Working Through an Antitoxin Interface, One Substitution at a Time

The target is a HicB family antitoxin from a type II toxin-antitoxin system, and the site on it poses a mixed chemical problem. One part is a helix crowded with acidic side chains, with a few leucines among them. Beside it lie a strand carrying an exposed tryptophan and a loop rich in polar groups. A binder therefore has to answer negative charge, cover greasy surface and satisfy hydrogen-bonding groups, all within one small footprint. The binder here is a minibinder of 86 residues. The structures are computed models, and whether each change helps or hurts binding is likewise a computed prediction that no experiment has checked.

Target sequence: MKLKITAQIHREGKWFVAFCPEFPEANGQGETVEECVQSLRDAIELLLEDRREDATRMMPKDTQVLDLA

Starting binder sequence: QLLFRVPSEEVNKDEFLRFAEEKRIHIPEEIQDATIDYAKDVAEGKRSLNAEDAAEFYRRNGVEPPEAALSTYLILIKQFLRRLAQ

The two are predicted to dock like this:
């Protein structure tokens, strides 16, 4: 199952910026819309890595990590 | 609230920018110096790693980042400092 996300794109000065309601801490930016969308995907990957690292630091010994593929 | 501290002299601009490229996050040239200076203050525990403090830091340094991108820069700084503290 592929995860779908929403990108709300607008301009701030010379930049296109993207906001994602599903992952509000991640933002995209670029000089073109295409760059901006790719930047958002990359920022979401970074956010998910950060969330995983925080969660695993706090995990009890018998916690299981599951794939949802 | 960071659980890891790093001496500010270990926070290197070129290494930070390479880390940003590794994560495919672009830091606009005009804010790069201010971003690394903020990261140095965070690393030593002199400033908090949050959107409000970061926005104030940029404003005091006379630069205007895309405000919509600040939280992504904060995550990038956090991950970079964590890597340095390994």
């Amino acid at each position: 199952m592929k995860l779908k996300i929403t990108a709300q794109i607008h301009r701030e000065g010379k930049w296109f910026v993207a906001f994602c309601p599903e992952f509000p801490e991640a933002n995209g930016q670029g000089e073109t819309v295409e760059e901006c969308v790719q930047s958002l995907r990359d920022a979401i990957e970074l956010l998910l890595e950060d969330r995983r690292e925080d969660a695993t630091r706090m995990m009890p010994k018998d916690t299981q990590v599951l794939d949802l593929a | 609230q960071l659980l890891f501290r790093v001496p500010s002299e270990e926070v290197n601009k070129d290494e930070f920018l390479r880390f940003a490229e590794e994560k495919r996050i672009h830091i606009p040239e005009e804010i790069q110096d201010a971003t690394i200076d903020y990261a140095k203050d965070v690393a030593e525990g002199k400033r908090s790693l949050n959107a409000e403090d970061a926005a104030e830091f940029y404003r005091r340094n006379g630069v205007e980042p895309p405000e919509a991108a600040l939280s992504t820069y904060l995550i990038l700084i956090k991950q970079f400092l964590r890597r340095l503290a390994q």

In the starting model, the binder's helix 4 does much of the work. Its I75, L76 and Q79 lie over the target's L46, while K78 and R82 form salt bridges with the target's acidic D50, E53 and D54. Near the start of that helix, S71, T72 and Y73 hydrogen-bond around the target's E25, N27 and Q29. Elsewhere, binder K23 pairs with target E49, and binder loop residues H26, P28 and P66 rest against target W15. Each round below changes two residues of the best design so far.

The opening round tries K23R/I75L, one substitution in helix 1 and one in helix 4. The pair is expected to hurt. K23 touches target L46 and forms a salt bridge with E49; R23 has only faint contact with D42 and L46. L75 keeps L46, L47 and D50 but loses E25, and the unchanged I25 lets go of D42 and A43. Arginine is also positively charged, so charge alone does not explain the result; the lost pairing with E49 may. The starting design remains the best so far.

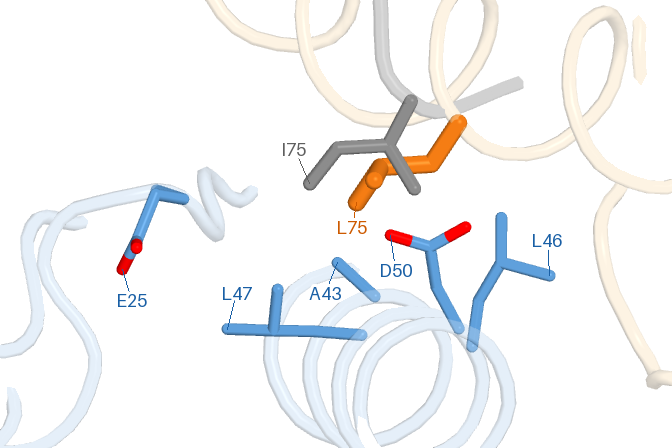
Binder I75L with target residues E25, A43, L46, L47 and D50; the old side chain is gray, the new one orange and the target's residues blue. Throughout, dashed lines are the polar contacts of just the one model drawn; a bond that most other predictions lack is treated as absent in the text.

Next comes A68R/Q79F, both in helix 4. This double substitution underperforms by a wide margin in silico, and the best design so far is unchanged. A68 is a small residue against target V17, with its backbone hydrogen-bonded to N27. Q79 touches L46 and D50 and hydrogen-bonds to D50 and E53. The model cannot settle on a reliable placement for the new pair, so there are no new contacts to read. Phenylalanine cannot replace glutamine's side-chain hydrogen bonds to those acids, which may be part of the cost.

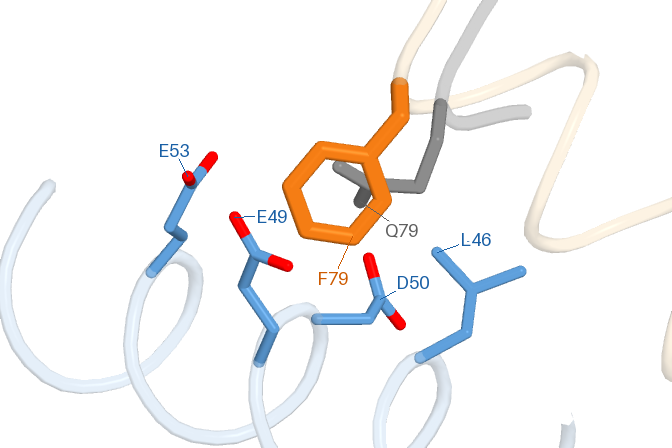
Binder Q79F beside target residues L46, E49, D50 and E53.

L3P/I75L pairs a substitution in the N-terminal loop with the leucine already seen at position 75. It is expected to make little difference, and the best design so far stays in place. P3 still rests on target R57, as L3 did. L75 again covers L46, L47 and D50 without E25. Leucine and isoleucine are similar in size and greasiness, which fits the near tie. It also hints that K23R, rather than I75L, carried most of the cost in the opening round.

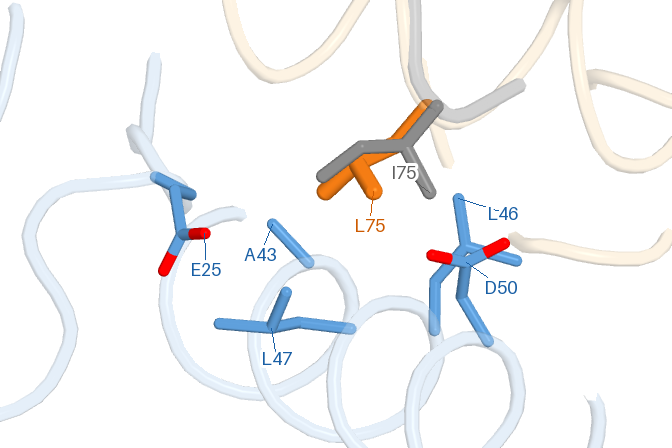
Binder I75L against target residues E25, A43, L46, L47 and D50.

A68R returns with a different partner, L76I, also in helix 4. Together they underperform in silico, and the best design so far is kept. R68 gains a salt bridge with target E12 and still touches V17, but its backbone hydrogen bond to N27 is gone. I76 holds on to L46, as L76 did. Further off, I25 loses A43, H26 loses its backbone hydrogen bond to Q29, and S71 loses its hydrogen bond to N27. The new charge pair apparently does not repay these losses, perhaps because arginine is much bulkier than alanine.

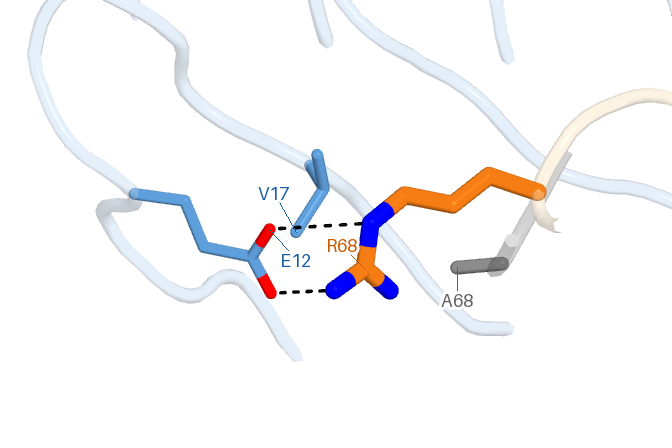
Binder A68R with target residues E12 and V17.

I75E/Q79N alters two helix 4 residues that face the target's acidic helix. The change is expected to hurt badly, so the best design so far stands. I75 had covered E25, L46, L47 and D50, and Q79 had reached L46, D50 and E53. No dependable arrangement emerges for the new side chains. A likely reason is that glutamate brings negative charge to a spot bordered by leucines and acids. The shorter asparagine may add to the harm, but the two effects cannot be separated.

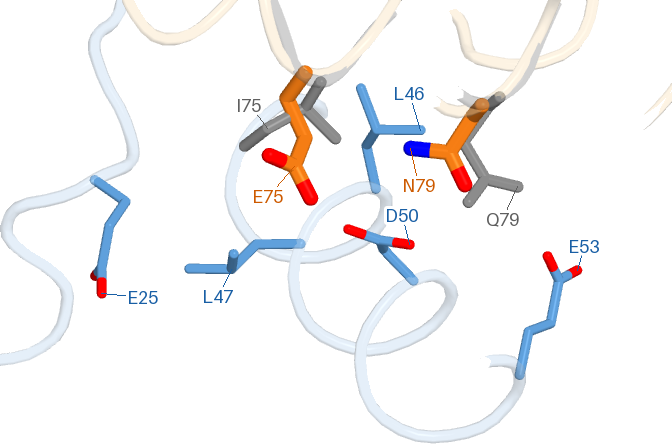
Binder I75E and Q79N near target residues E25, L46, L47, D50 and E53.

In A69N/Q79Y, both substitutions again fall in helix 4. The pair underperforms in silico, though less severely than the previous one, and the best design so far does not change. A69 made only slight contact with target N27 and Q29, whereas Q79 made hydrogen bonds to D50 and E53. The modelled interface is too uncertain to show what either new residue does. Tyrosine is larger than glutamine and aromatic, so it may fit poorly here even though it can still hydrogen-bond.

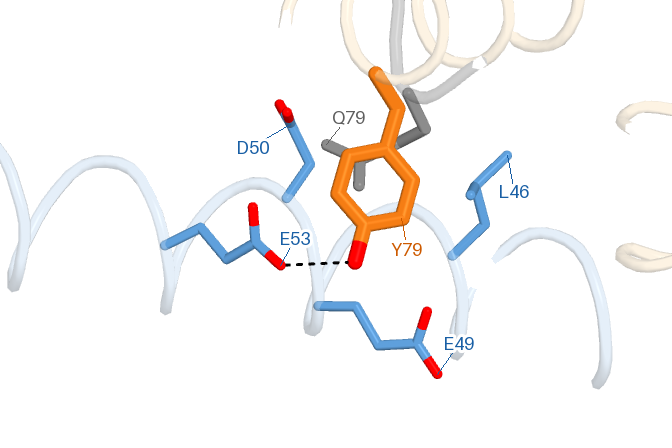
Binder Q79Y beside target residues L46, E49, D50 and E53.

T72R/R82Q adds a positive charge at one position of helix 4 and removes one at another. This is expected to hurt, and the best design so far carries on. The T72 side chain hydrogen-bonds to both the backbone and the side chain of target N27. R82 forms salt bridges with E53 and D54, although it also sits near the like-charged R57. The prediction gives no trustworthy new contacts. Glutamine cannot form those salt bridges, and arginine is far larger than threonine; either could matter.

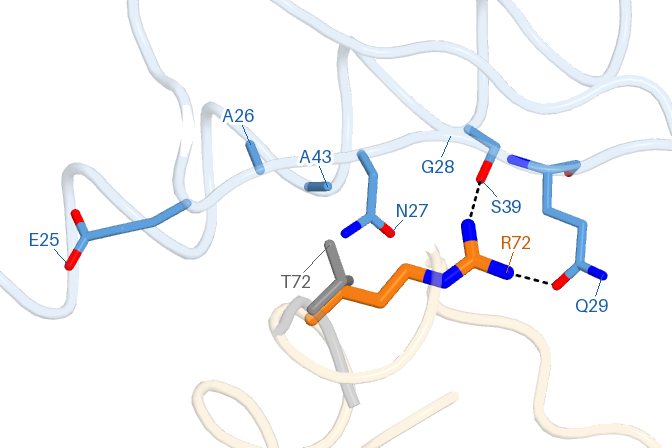
Binder T72R with target residues E25, A26, N27, G28, Q29, S39 and A43.

With L3W/K23R, the loop residue becomes aromatic and the helix 1 arginine returns. The combination underperforms in silico, leaving the best design so far as it was. W3 still contacts target R57, so that contact survives. R23 again loses the salt bridge with E49 and grazes D42 and L46, while I25 again loses D42 and A43. K23R is common to both rounds that show this pattern, which makes it the likelier source of the cost, though W3 is not cleared.

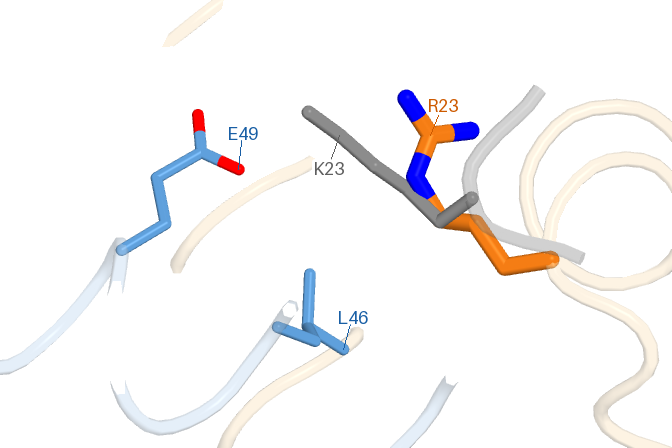
Binder K23R with target residues L46 and E49.

A69G/S71L changes two neighbors near the start of helix 4. It comes out about level in silico, so the best design so far is retained. L71 still touches target E25 but gives up the serine's hydrogen bonds to E25's backbone and to N27. G69 gains a backbone hydrogen bond to N27, while A68 loses its own. T72 trades its side-chain bond with the N27 side chain for new hydrogen bonds to E25's backbone, and binder E67 comes close to the like-charged E12. The gains and losses seem roughly to cancel.

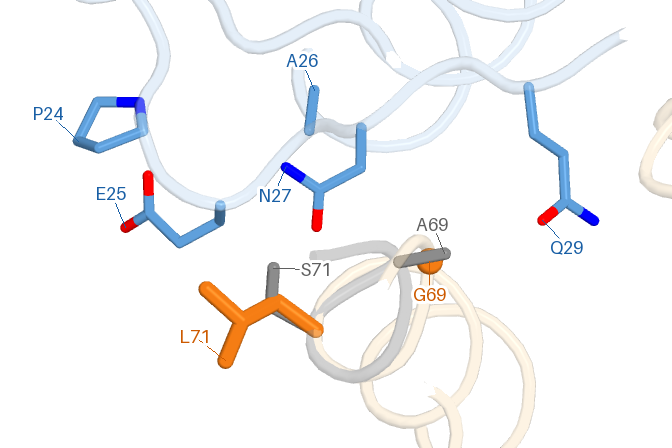
Binder S71L and A69G around target residues P24, E25, A26, N27 and Q29.

P28K/I75Q puts a lysine in the loop and a polar side chain in helix 4. A large loss is predicted, and the best design so far remains. P28 had rested on target W15, and I75 on E25, L46, L47 and D50. The new interface is not modelled with any certainty. Both substitutions replace greasy side chains with polar or charged ones where the target offers tryptophan or leucines, a plausible reason for the drop, but the round does not say which matters more.

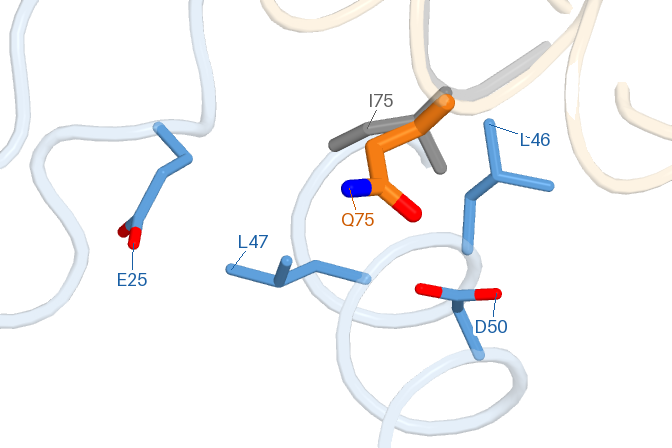
Binder I75Q against target residues E25, L46, L47 and D50.

In K23Q/T72D, helix 1 loses a positive charge and helix 4 gains a negative one. The pair is expected to hurt severely; the best design so far holds. K23 had paired with target E49, and T72 had hydrogen-bonded to N27. Where the new side chains settle is unclear from the model. Both substitutions make the binder less positive against a strongly acidic target surface, which may explain much of the result.

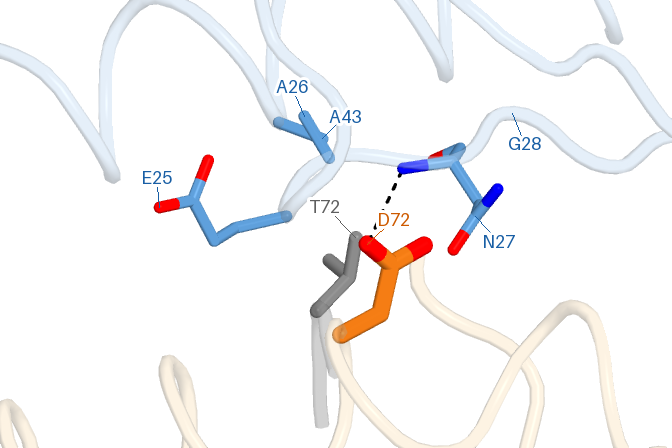
Binder T72D with target residues E25, A26, N27, G28 and A43.

K23L/T72H tests the same two positions with a greasy residue and an aromatic one. It falls far behind in silico, and the best design so far is not replaced. Leucine could in principle still cover target L46, but it cannot form a salt bridge with E49. Histidine can hydrogen-bond, yet it is bulkier than the threonine that served N27. The predicted pose is too unsure to test either idea.

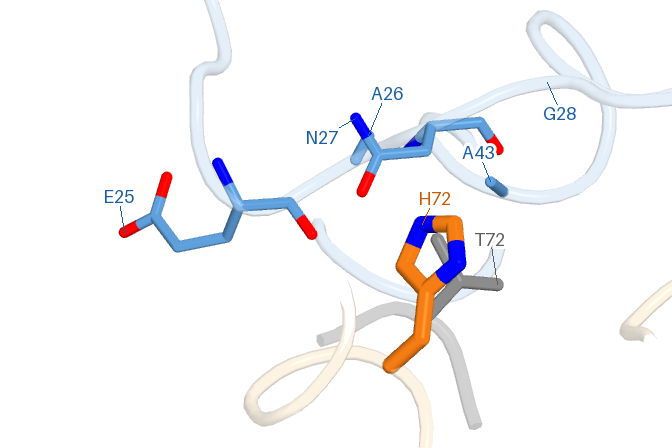
Binder T72H with target residues E25, A26, N27, G28 and A43.

H26P/E64K makes two loop substitutions. This pair outperforms in silico and becomes the best design so far. H26 had touched target W15 and made a backbone hydrogen bond to Q29; P26 instead contacts Q29 and S39. Neighboring I25 now reaches L46, a greasy contact that may help. Position 64 has no steady contact with the target before or after, so the contacts neither explain nor rule out a role for K64.

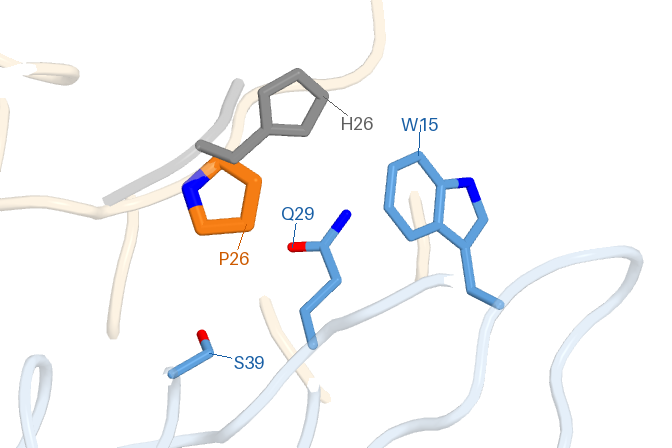
Binder H26P with target residues W15, Q29 and S39.

Working now from the design with P26 and K64, L76H/K78R changes two helix 4 residues. It is expected to hurt greatly, and the best design so far keeps its place. H76 has only a light touch on target L46, which L76 covered well. R78 keeps a salt bridge with D50 but loses the one with D54, and T72 loses its backbone hydrogen bond to N27. Histidine is more polar than leucine, a poor match for L46, while the lost charge pair may add to the damage.

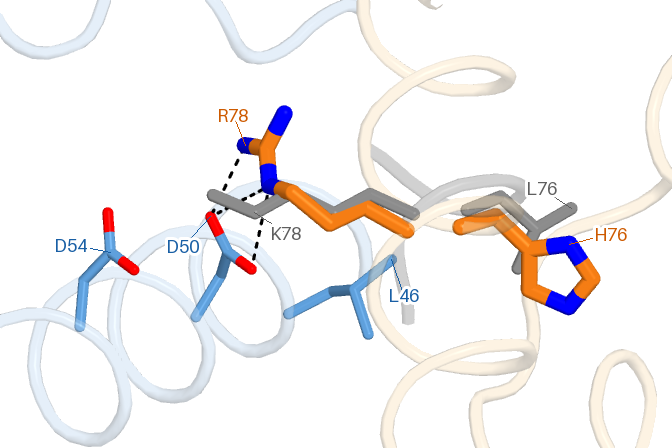
Binder K78R and L76H near target residues L46, D50 and D54.

E67L/K78V removes two charged side chains from helix 4. It trails by a large margin in silico, so the best design so far is untouched. E67 had met target E12 through its backbone, and K78 had formed salt bridges with D50 and D54. The model offers no firm new geometry. Valine has no charge with which to answer two acids, which probably matters, though the contribution of L67 remains unknown.

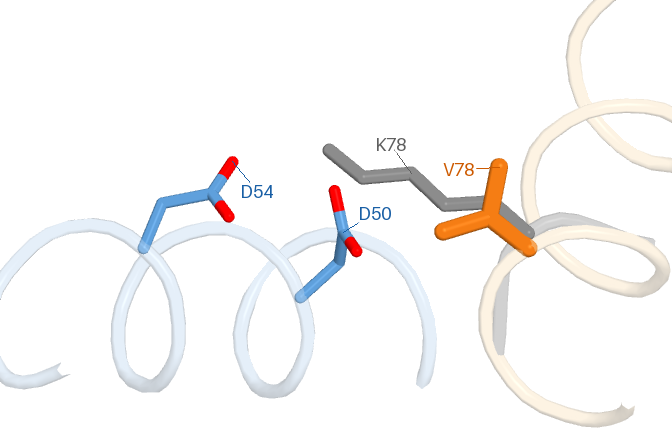
Binder K78V with target residues D50 and D54.

F4E/P66L changes two loop residues, one near the N-terminus and one just before helix 4. It outperforms in silico and is now the best design so far, on top of P26 and K64. P66 had touched only target W15; L66 covers E12, W15, V17 and Q29. Against that, L3 loses R57 and I25 loses D42. Leucine's larger greasy side chain probably suits W15 and V17. Position 4 has no steady target contact in either model, so any effect of E4 is unexplained.

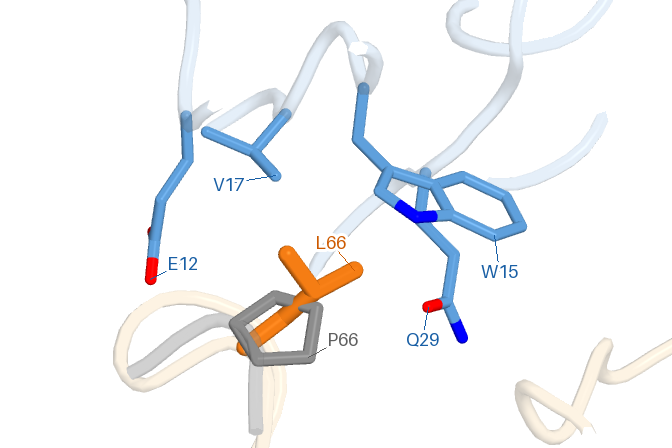
Binder P66L with target residues E12, W15, V17 and Q29.

E21R/A69M places an arginine in helix 1 and a larger greasy residue in helix 4. The outcome is predicted to be about even, and the best design so far stays. R21, like E21, makes no steady contact. M69 widens its reach from target Q29 to N27, G28 and Q29, and T72 gains a hydrogen bond to E25's backbone. In exchange, P26 and E67 lose their backbone hydrogen bonds to Q29 and E12, and L66 loses V17. The extra surface at position 69 seems to be offset elsewhere.

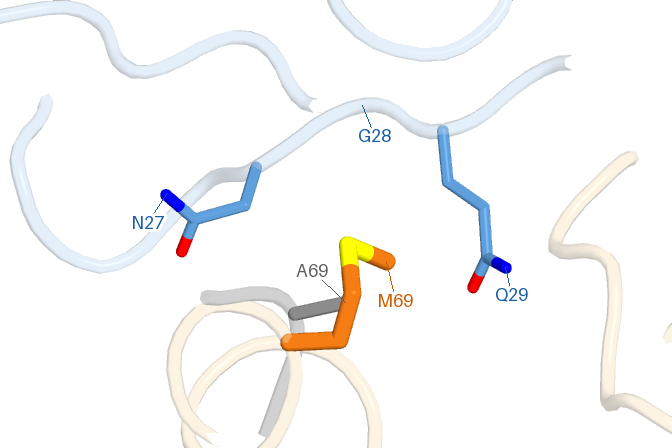
Binder A69M with target residues N27, G28 and Q29.

The overall best is therefore the design carrying H26P, E64K, F4E and P66L, which is predicted to be far better than the start.

Final binder sequence: QLLERVPSEEVNKDEFLRFAEEKRIPIPEEIQDATIDYAKDVAEGKRSLNAEDAAEFYRRNGVKPLEAALSTYLILIKQFLRRLAQ

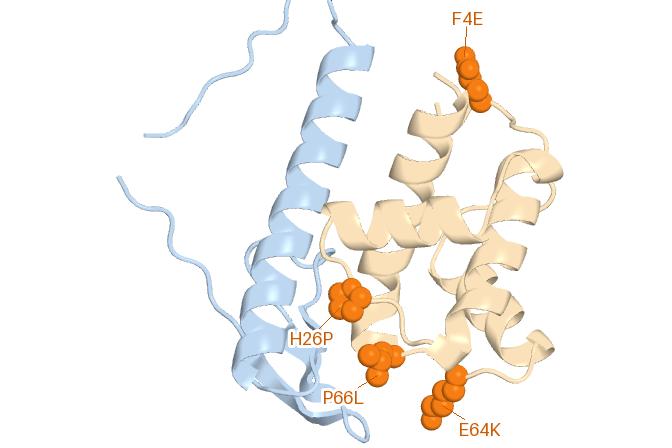
The whole final complex, with the target in pale blue, the binder in pale orange and the side chains that differ from the start as orange spheres.

What this target wants, as far as the predictions go, is a binder whose helix 4 matches the acidic helix residue by residue. At position 75 they favor a greasy side chain over L46 and L47: leucine is roughly as good as isoleucine, while glutamate and glutamine appear only in pairs that fare very badly. Leucine at 76 serves L46. Lysine at 78 and arginine at 82 answer the acids at D50, E53 and D54, and every pair that alters either one is predicted to lose. Glutamine at 79 is favored over phenylalanine, asparagine and tyrosine, though each was tried with a partner.

Around the polar loop, the predictions favor a small, uncharged, hydrogen-bonding threonine at 72 and a small alanine at 68. Positions 69 and 71 look more forgiving. In helix 1, lysine at 23 suits E49, and even arginine appears to be a poor substitute. Near W15, the predictions favor proline at 28 and a broad greasy residue such as leucine at 66. Proline at 26 also belongs to a favored pair, but its share of the gain is not isolated, nor are those of K64 and E4.

The things to avoid are negative charge facing the acidic helix, polar groups over its leucines, and the loss of the lysines and arginine that pair with its acids. A new contact is also not enough by itself: R68 gains a salt bridge and M69 gains surface, yet neither round is predicted to improve the design, because contacts are lost elsewhere.